The target is a protein dehydratase from Aeromicrobium.

Target sequence: MTFTPPGEVLTWQLPEVDPEKMKVLALLLADPNPIHFDPEAAAGIGAARVVNQGPSTMATVYNLFEQTHPDHRVARVSFRLLGNVLAGDAVTVSAVPSDQAEPDATTFDVTVRTGEGTTVITARAELVRRSEVAS

Starting binder sequence: NWIYIDEDDIAEATSIEDLQEFVEKRVEEYFKDSGEDITKEEVKQGILAAILAARMIRGGPRRVKLRIFRDEDGDLEFDIVAVDDDDDDDR

Predicted complex (target, then binder):
């Protein structure tokens, strides 16, 4: 049984996946899969638009915690990949605490959804406080 | 088993071809020890996600370790862990 904590659900939102950023990432990663570039290839797998690269979608989880917990860093994430995000989709990342009673770790259950509510990633993230670095 | 990704090794890449070679080597190493039904593209996605994770973890170690597997439902899982105590590759 999962409780909604008495605090708040953490959220991060990207209004739309930018196909120009997808092109840059594909060059950096040398990803030849045409579903990321060619609408006809994407249509061949049943997708209405070109498919966002999985690593880019996973990166949104890190964006959430950078925004919500700037004095922490993500020590561990276990991702479960369930579906695809398409160019132009809105992306919503939501997180709830997994174990509010744990005094030395902050753990979240995370869901990444497209704008129509389809869950594309679930994850468990463990955060730790940042070590202070002398300037 | 765990695949180790050190951002410092990636930072030494001087071209896209160097990065591609780095990724392909890690893919080959994965398949030397694995009998799992995981495709080359799926392994490559995990490695690329770990590379991005290593670059996004600020203020901490620039090394991560990655494990790739299918869970009991057949869904692909990536386990990405920041490596705090290893700042030296000679071990």
């Amino acid at each position: 049984m999962t409780f909604t904590p008495p605090g708040e659900v953490l959220t991060w939102q990207l209004p739309e996946v930018d196909p120009e950023k997808m092109k840059v990432l594909a060059l950096l990663l040398a990803d030849p899969n045409p579903i990321h570039f060619d609408p006809e290839a994407a249509a061949g797998i049943g997708a209405a638009r070109v498919v966002n690269q999985g690593p880019s979608t996973m990166a949104t989880v890190y964006n959430l915690f950078e925004q919500t917990h700037p004095d922490h860093r993500v020590a561990r994430v276990s991702f479960r990949l369930l579906g695809n995000v398409l160019a132009g989709d809105a992306v919503t990342v939501s997180a709830v605490p997994s174990d509010q009673a744990e005094p030395d770790a902050t753990t979240f259950d995370v869901t990444v959804r497209t704008g129509e509510g389809t869950t594309v990633i679930t994850a468990r993230a463990e955060l730790v406080r940042r070590s202070e670095v002398a300037s | 088993n765990w695949i180790y990704i050190d951002e410092d090794d990636i930072a030494e890449a001087t071209s896209i071809e160097d990065l591609q070679e780095f990724v392909e080597k890690r893919v080959e190493e994965y398949f030397k020890d694995s009998g799992e039904d995981i495709t080359k593209e799926e392994v490559k996605q995990g490695i690329l996600a770990a590379i991005l994770a290593a670059r996004m973890i600020r203020g901490g170690p620039r090394r991560v370790k990655l494990r790739i597997f299918r869970d009991e439902d057949g869904d692909l899982e990536f386990d990405i862990v920041a490596v705090d105590d290893d700042d030296d590759d000679d071990r």

Every structure and outcome described here is a model's prediction, and none has been checked by experiment.

## Candidate 1

The binder's p.Leu48Arg variant is set against the parent sequence, and its predicted binding is superior. Leu48, in helix 3, rests against target Leu29 and Pro55. Arginine keeps that packing, hydrogen-bonds to the backbone of target Leu29 and Ala30, and forms a salt bridge with target Asp31. Its long stem and charged tip probably suit this boundary between nonpolar and acidic surface. The mutation is carried forward.

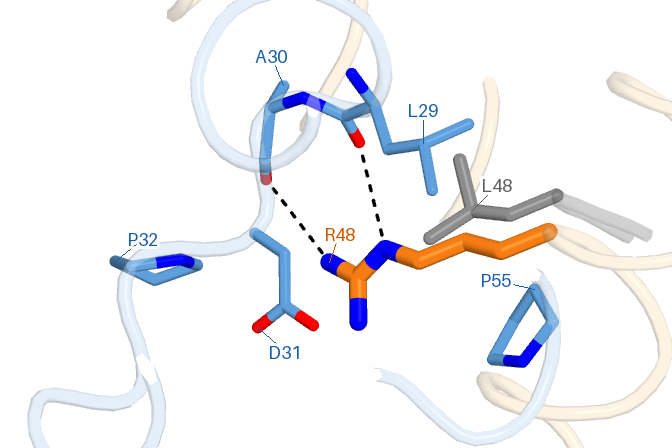
Binder p.Leu48Arg near target Leu29, Ala30, Asp31 and Pro55, with the old side chain gray, the new one orange and target residues blue. The close-ups each come from a single predicted structure, whose polar contacts are dashed; the discussion ignores those that don't recur across predictions.

## Candidate 2

Predicted affinity after p.Ile80Met stands level with that of the parent sequence. Position 80, in binder strand 3, pairs with the backbone of target Val77 and lies against target Phe79. Methionine does both and also reaches target Tyr62, but minor losses elsewhere may offset this. Isoleucine stays.

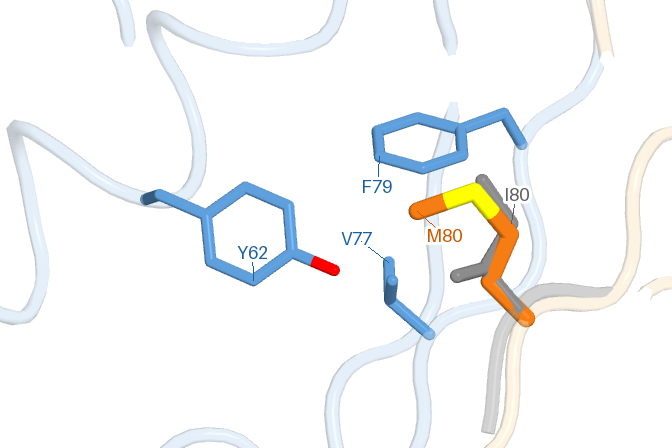
Binder p.Ile80Met with target Tyr62, Val77 and Phe79.

## Candidate 3

The variant with p.Arg58Ala, p.Asp79Arg and p.Ile80Met looks, in prediction, like neither a better nor a worse binder than the parent sequence. Loop residue 58 gives up its salt bridge to target Glu66. Strand residue 79 loses its salt bridge to target Arg76 but still hydrogen-bonds to target Ser78, and Met80 again reaches target Tyr62. Neither bridge seems essential, though compensation is possible. None of the mutations is kept.

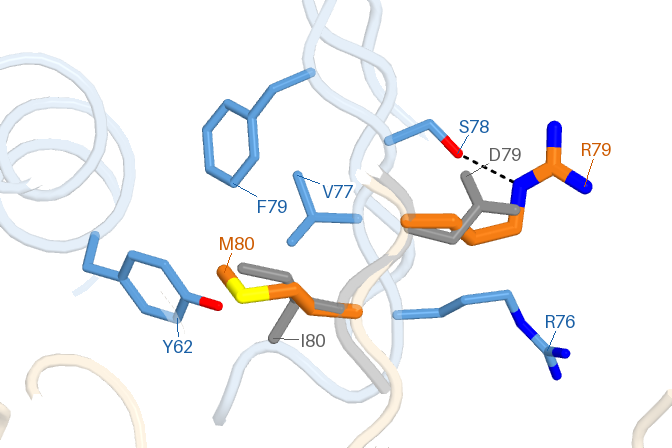
Binder p.Ile80Met and p.Asp79Arg with target Tyr62, Arg76, Ser78 and Phe79.

## Candidate 4

Predicted affinity for the target after p.Arg55Ile, p.Pro61Leu and p.Glu77Arg: greatly reduced. The variant has no reliable docked structure. In the parent sequence, helix residue Arg55 only grazes target Leu28, loop residue Pro61 makes no lasting contact, and strand residue Glu77 forms a salt bridge with target Arg80. Arginine at 77 could repel that partner, but the other mutations might disturb the binder's fold. All are discarded.

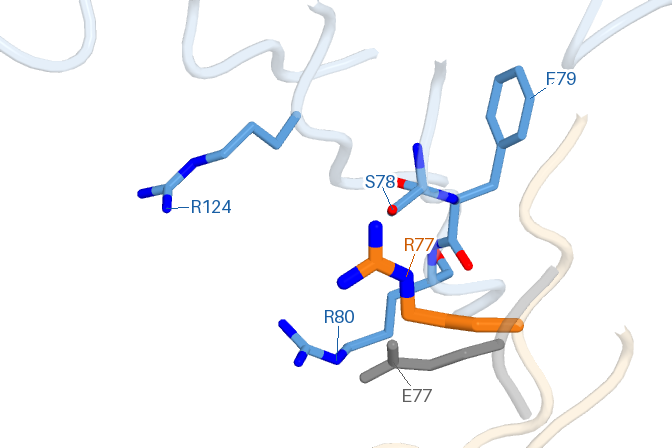
Binder p.Glu77Arg, laid onto the earlier design's pose, near target Ser78, Phe79 and Arg80.

## Candidate 5

For p.Leu52Lys, p.Gly59Arg and p.Ala82Pro, the computed call is far worse. No dependable pose emerges, and each mutation is suspect. Lysine brings charge where helix residue Leu52 covers target Leu25, Leu29 and Pro55. Arginine replaces a flexible loop glycine beside the positive target Arg130. Proline lacks an amide hydrogen and could disrupt the strand pairing of binder Ala82 with target Ala75. The parent sequence stands.

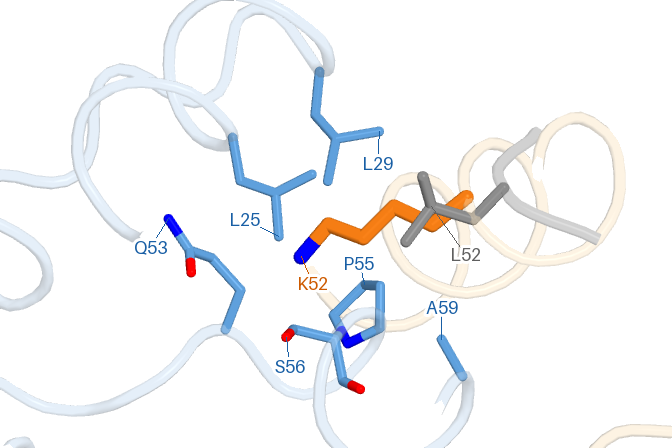
Binder p.Leu52Lys, laid onto the earlier design's pose, near target Leu25, Leu29 and Pro55.

## Candidate 6

Set against the parent sequence, the p.Ala82Phe variant shows superior predicted binding. This strand 3 residue keeps its backbone hydrogen bonding and packing with target Ala75, while the new ring extends to target Tyr62 and Val74. It probably covers nonpolar surface that alanine is too small to reach. Phe82 joins the parent sequence.

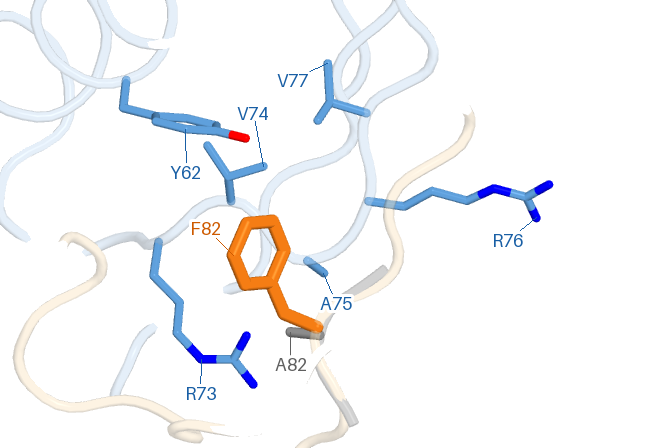
Binder p.Ala82Phe with target Tyr62, Val74 and Ala75.

## Candidate 7

Modelled affinity after p.Ile16Pro, p.Ala53His and p.Asp79Arg stands above that of the parent sequence. In helix 3, Ala53 touches only target Tyr62. Histidine fits against target Met58, Ala59, Tyr62 and Phe79, and hydrogen-bonds to Tyr62 and the backbone of target Pro55. Proline in helix 2 loosens the contact with target Ala30, and strand residue 79 loses its bridge to target Arg76. A ring that both fills space and bonds makes His53 the likeliest contributor, but it is not tested alone. All three mutations are carried forward.

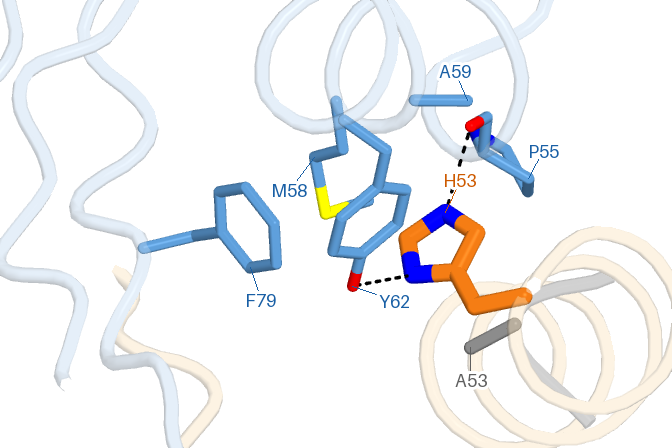
Binder p.Ala53His with target Pro55, Met58, Ala59, Tyr62 and Phe79.

## Candidate 8

With p.Pro61Ala, p.Glu77Val and p.Asp84Leu, the design looks like neither a stronger nor a weaker predicted binder than the parent sequence. Loop position 61 remains free of the target. Binder Glu77 by now only brushes target Arg80, so valine presumably has little to lose. Leucine at loop position 84 turns a faint contact with target Arg73 into packing, without evident benefit. The set is not adopted.

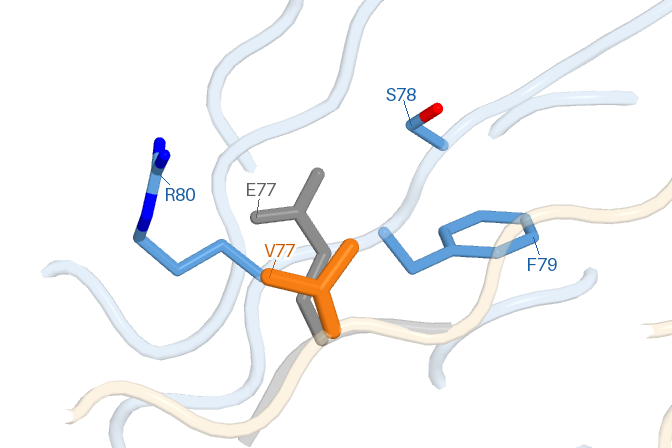
Binder p.Glu77Val with target Ser78, Phe79 and Arg80.

## Candidate 9

Expected affinity for the target after p.Lys40Glu, p.Arg58Glu and p.Glu77Val: essentially unchanged. Helix position 40 has no stable contact either way, and strand position 77 stays marginal. Glutamate at 58 loses the salt bridge to target Glu66 and the packing on target Arg130, but keeps the backbone hydrogen bond to Arg130 and removes a like-charge pairing with it. Between oppositely charged neighbours, these effects may cancel. Nothing is carried forward.

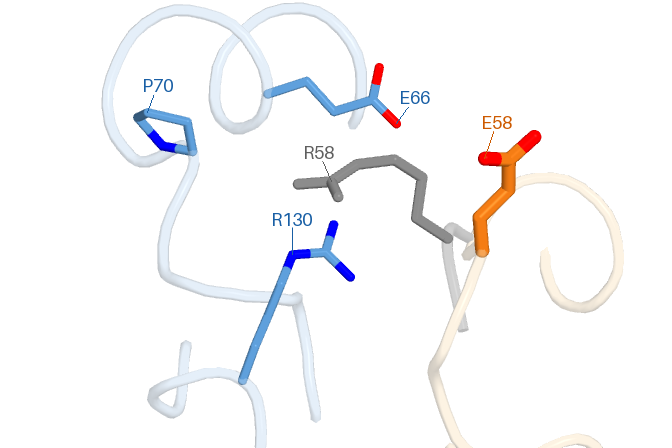
Binder p.Arg58Glu with target Glu66, Pro70 and Arg130.

## Candidate 10

For p.Ala49Ser, p.Leu76Glu and p.Arg91Ala, the predicted call is much worse. The binder shifts on the target. Serine in helix 3 still meets target Pro55 but no longer target Met58. Glutamate in strand 3 loses both the backbone pairing and the packing of Leu76 with target Leu81, and the binder's terminal residue lets go of target Arg76. Polar groups at formerly nonpolar contacts are a plausible cause, though no mutation is isolated. The set is rejected.

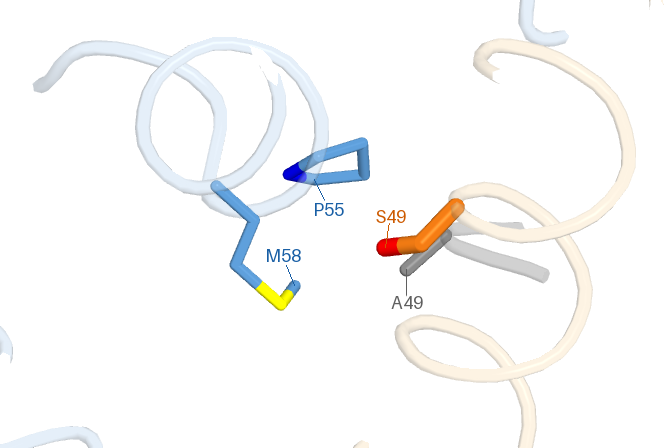
Binder p.Ala49Ser with target Pro55 and Met58.

## Candidate 11

The p.Gln20Trp variant is compared with the parent sequence, and its computed binding is indistinguishable. Gln20, in helix 2, skims target Ala30, whereas tryptophan rests on it. A lone alanine probably offers too little surface to reward so large a ring. Glutamine stays.

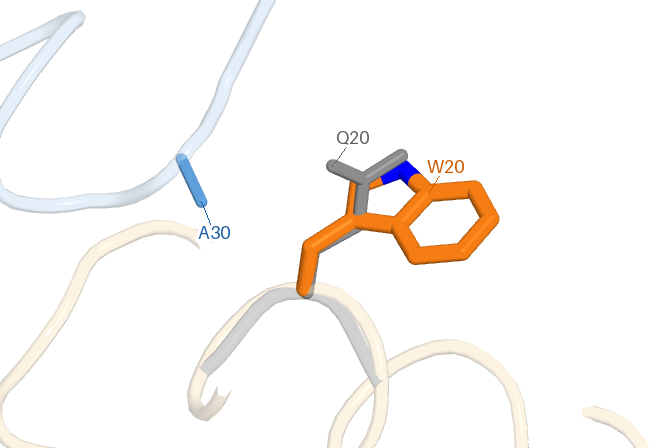
Binder p.Gln20Trp with target Ala30.

## Candidate 12

Predicted affinity after p.Asp84Leu alone stands below that of the parent sequence. The loop residue trades its faint contact with target Arg73 for packing and backbone pairing with target Ala75. The pose shifts, separating binder Leu19 from target Leu29 and Ala30, and binder Gln45 from target Pro55. Those losses may outweigh the local gain, although the contacts do not explain why the same mutation is tolerated in candidate 8. Aspartate stays.

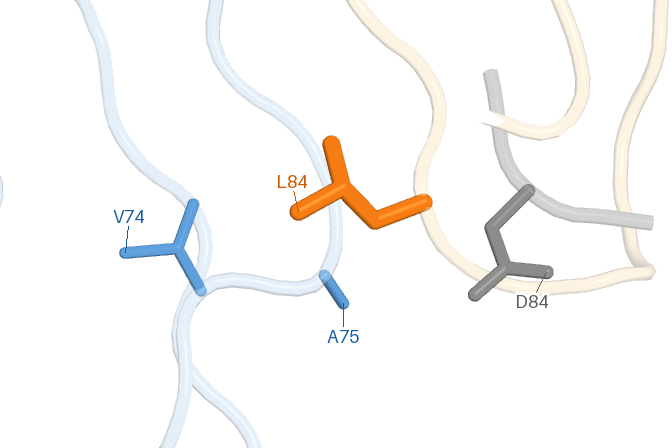
Binder p.Asp84Leu near target Val74 and Ala75, with the old binder laid onto the new pose.

## Candidate 13

The p.Asp87Ala variant looks about as good a binder as the parent sequence in the model. Neither side chain holds a steady contact from this position in the binder's acidic tail, which probably explains the indifference. The mutation is not kept.

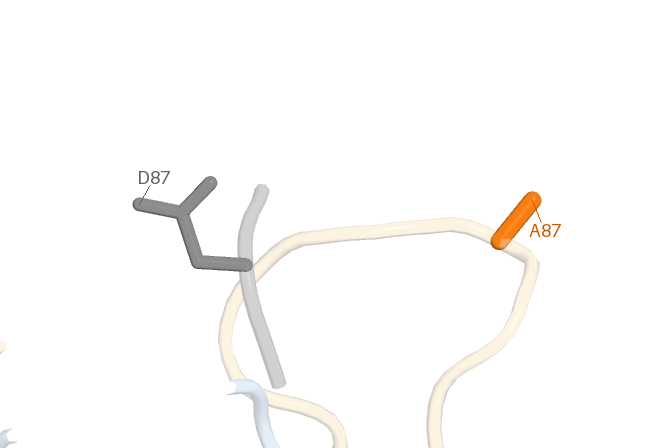
Binder p.Asp87Ala, with the old binder laid onto the new pose and no target residue close enough to draw.

## Candidate 14

Computed affinity for the target after p.Ile80Arg: sharply reduced. Like isoleucine, arginine pairs with the backbone of target Val77 and lies against target Phe79, so the local contacts do not account for the drop. A likely cost is placing a charge in a nonpolar site with no acidic partner. Isoleucine is retained.

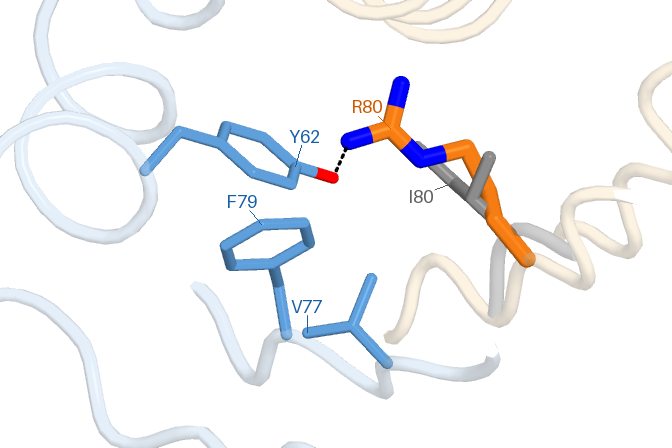
Binder p.Ile80Arg with target Tyr62, Val77 and Phe79.

## Candidate 15

For p.Ile80Met on the current parent sequence, the modelled call is no difference. Methionine preserves the contacts with target Val77 and Phe79, this time without reaching target Tyr62. Because it too is long and flexible, its tolerance suggests that charge is arginine's main problem here. Isoleucine remains.

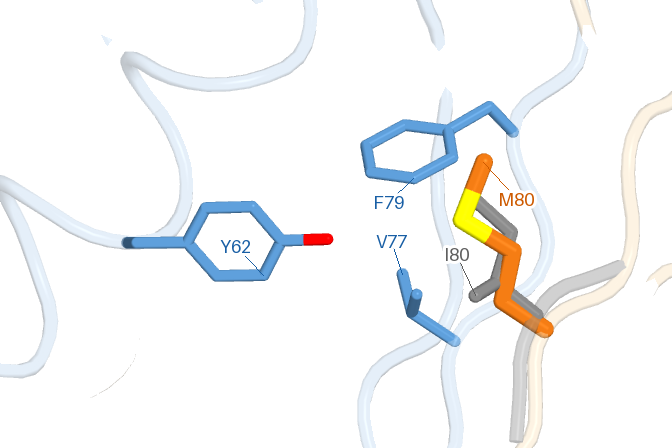
Binder p.Ile80Met with target Tyr62, Val77 and Phe79.

## Candidate 16

The variant with p.Gln45Met, p.Ile80Met and p.Val81Ile is set against the parent sequence, and its predicted binding is comparable. In helix 3, Met45 extends the glutamine's contact with target Pro55 to target Met58 and Leu81. Strand residues 80 and 81 keep their partners, including the packing of 81 on target Arg76. Binder Leu76 no longer packs against target Leu81, so contact may simply be redistributed. These mutations are not adopted.

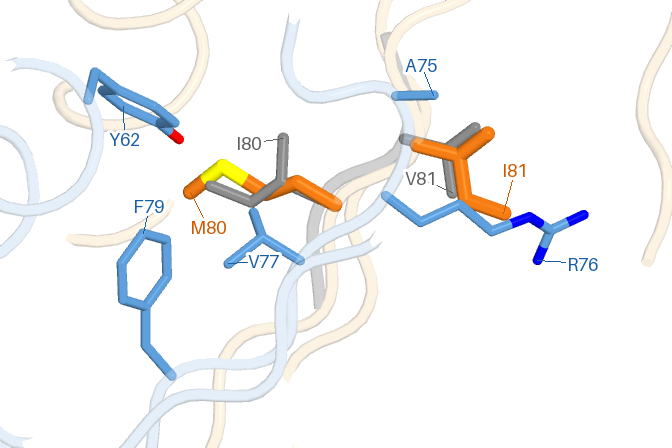
Binder p.Ile80Met and p.Val81Ile with target Tyr62, Arg76, Val77 and Phe79.

## Resulting design and guidance

The best design is candidate 7, which accumulates p.Ile16Pro, p.Leu48Arg, p.Ala53His, p.Asp79Arg and p.Ala82Phe. It is predicted to bind far better than the starting binder, with a confidently modelled interface.

Final binder sequence: NWIYIDEDDIAEATSPEDLQEFVEKRVEEYFKDSGEDITKEEVKQGIRAAILHARMIRGGPRRVKLRIFRDEDGDLEFRIVFVDDDDDDDR

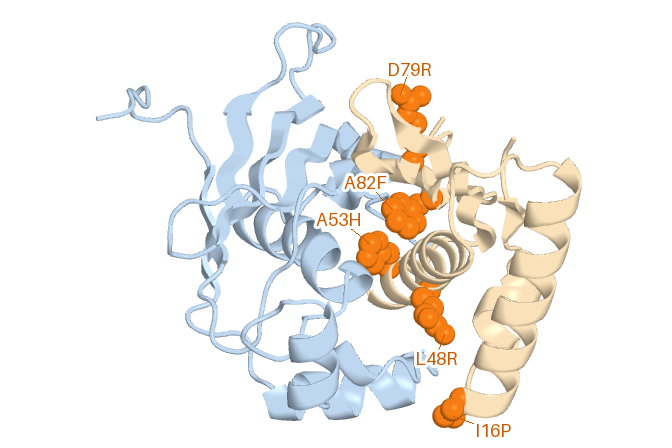
The whole final complex, with the target pale blue, the binder pale orange and side chains that differ from the start as orange spheres.

The predictions favor a binder that pairs a strand with the target's backbone and lays a helix alongside. Binder positions 76, 78, 80 and 82 pair with target Leu81, Phe79, Val77 and Ala75, respectively, and are best kept hydrophobic: leucine at 76, phenylalanine at 78, isoleucine or methionine at 80, and phenylalanine at 82 to reach target Tyr62.

On the helix, they favor arginine at 48 for target Asp31 and the neighbouring backbone. They also support nonpolar residues at 49 and 52 over target Pro55, and histidine at 53 against target Met58 and Tyr62, though this evidence comes from combined mutations.

Changes at binder positions 20, 58 and 87 show little effect, and added contact alone is no assurance of a gain. The predictions argue against arginine at 80 and against leucine at 84 on its own. Less certainly, they warn against lysine at 52, glutamate at 76, arginine at 77 and proline within the pairing strand.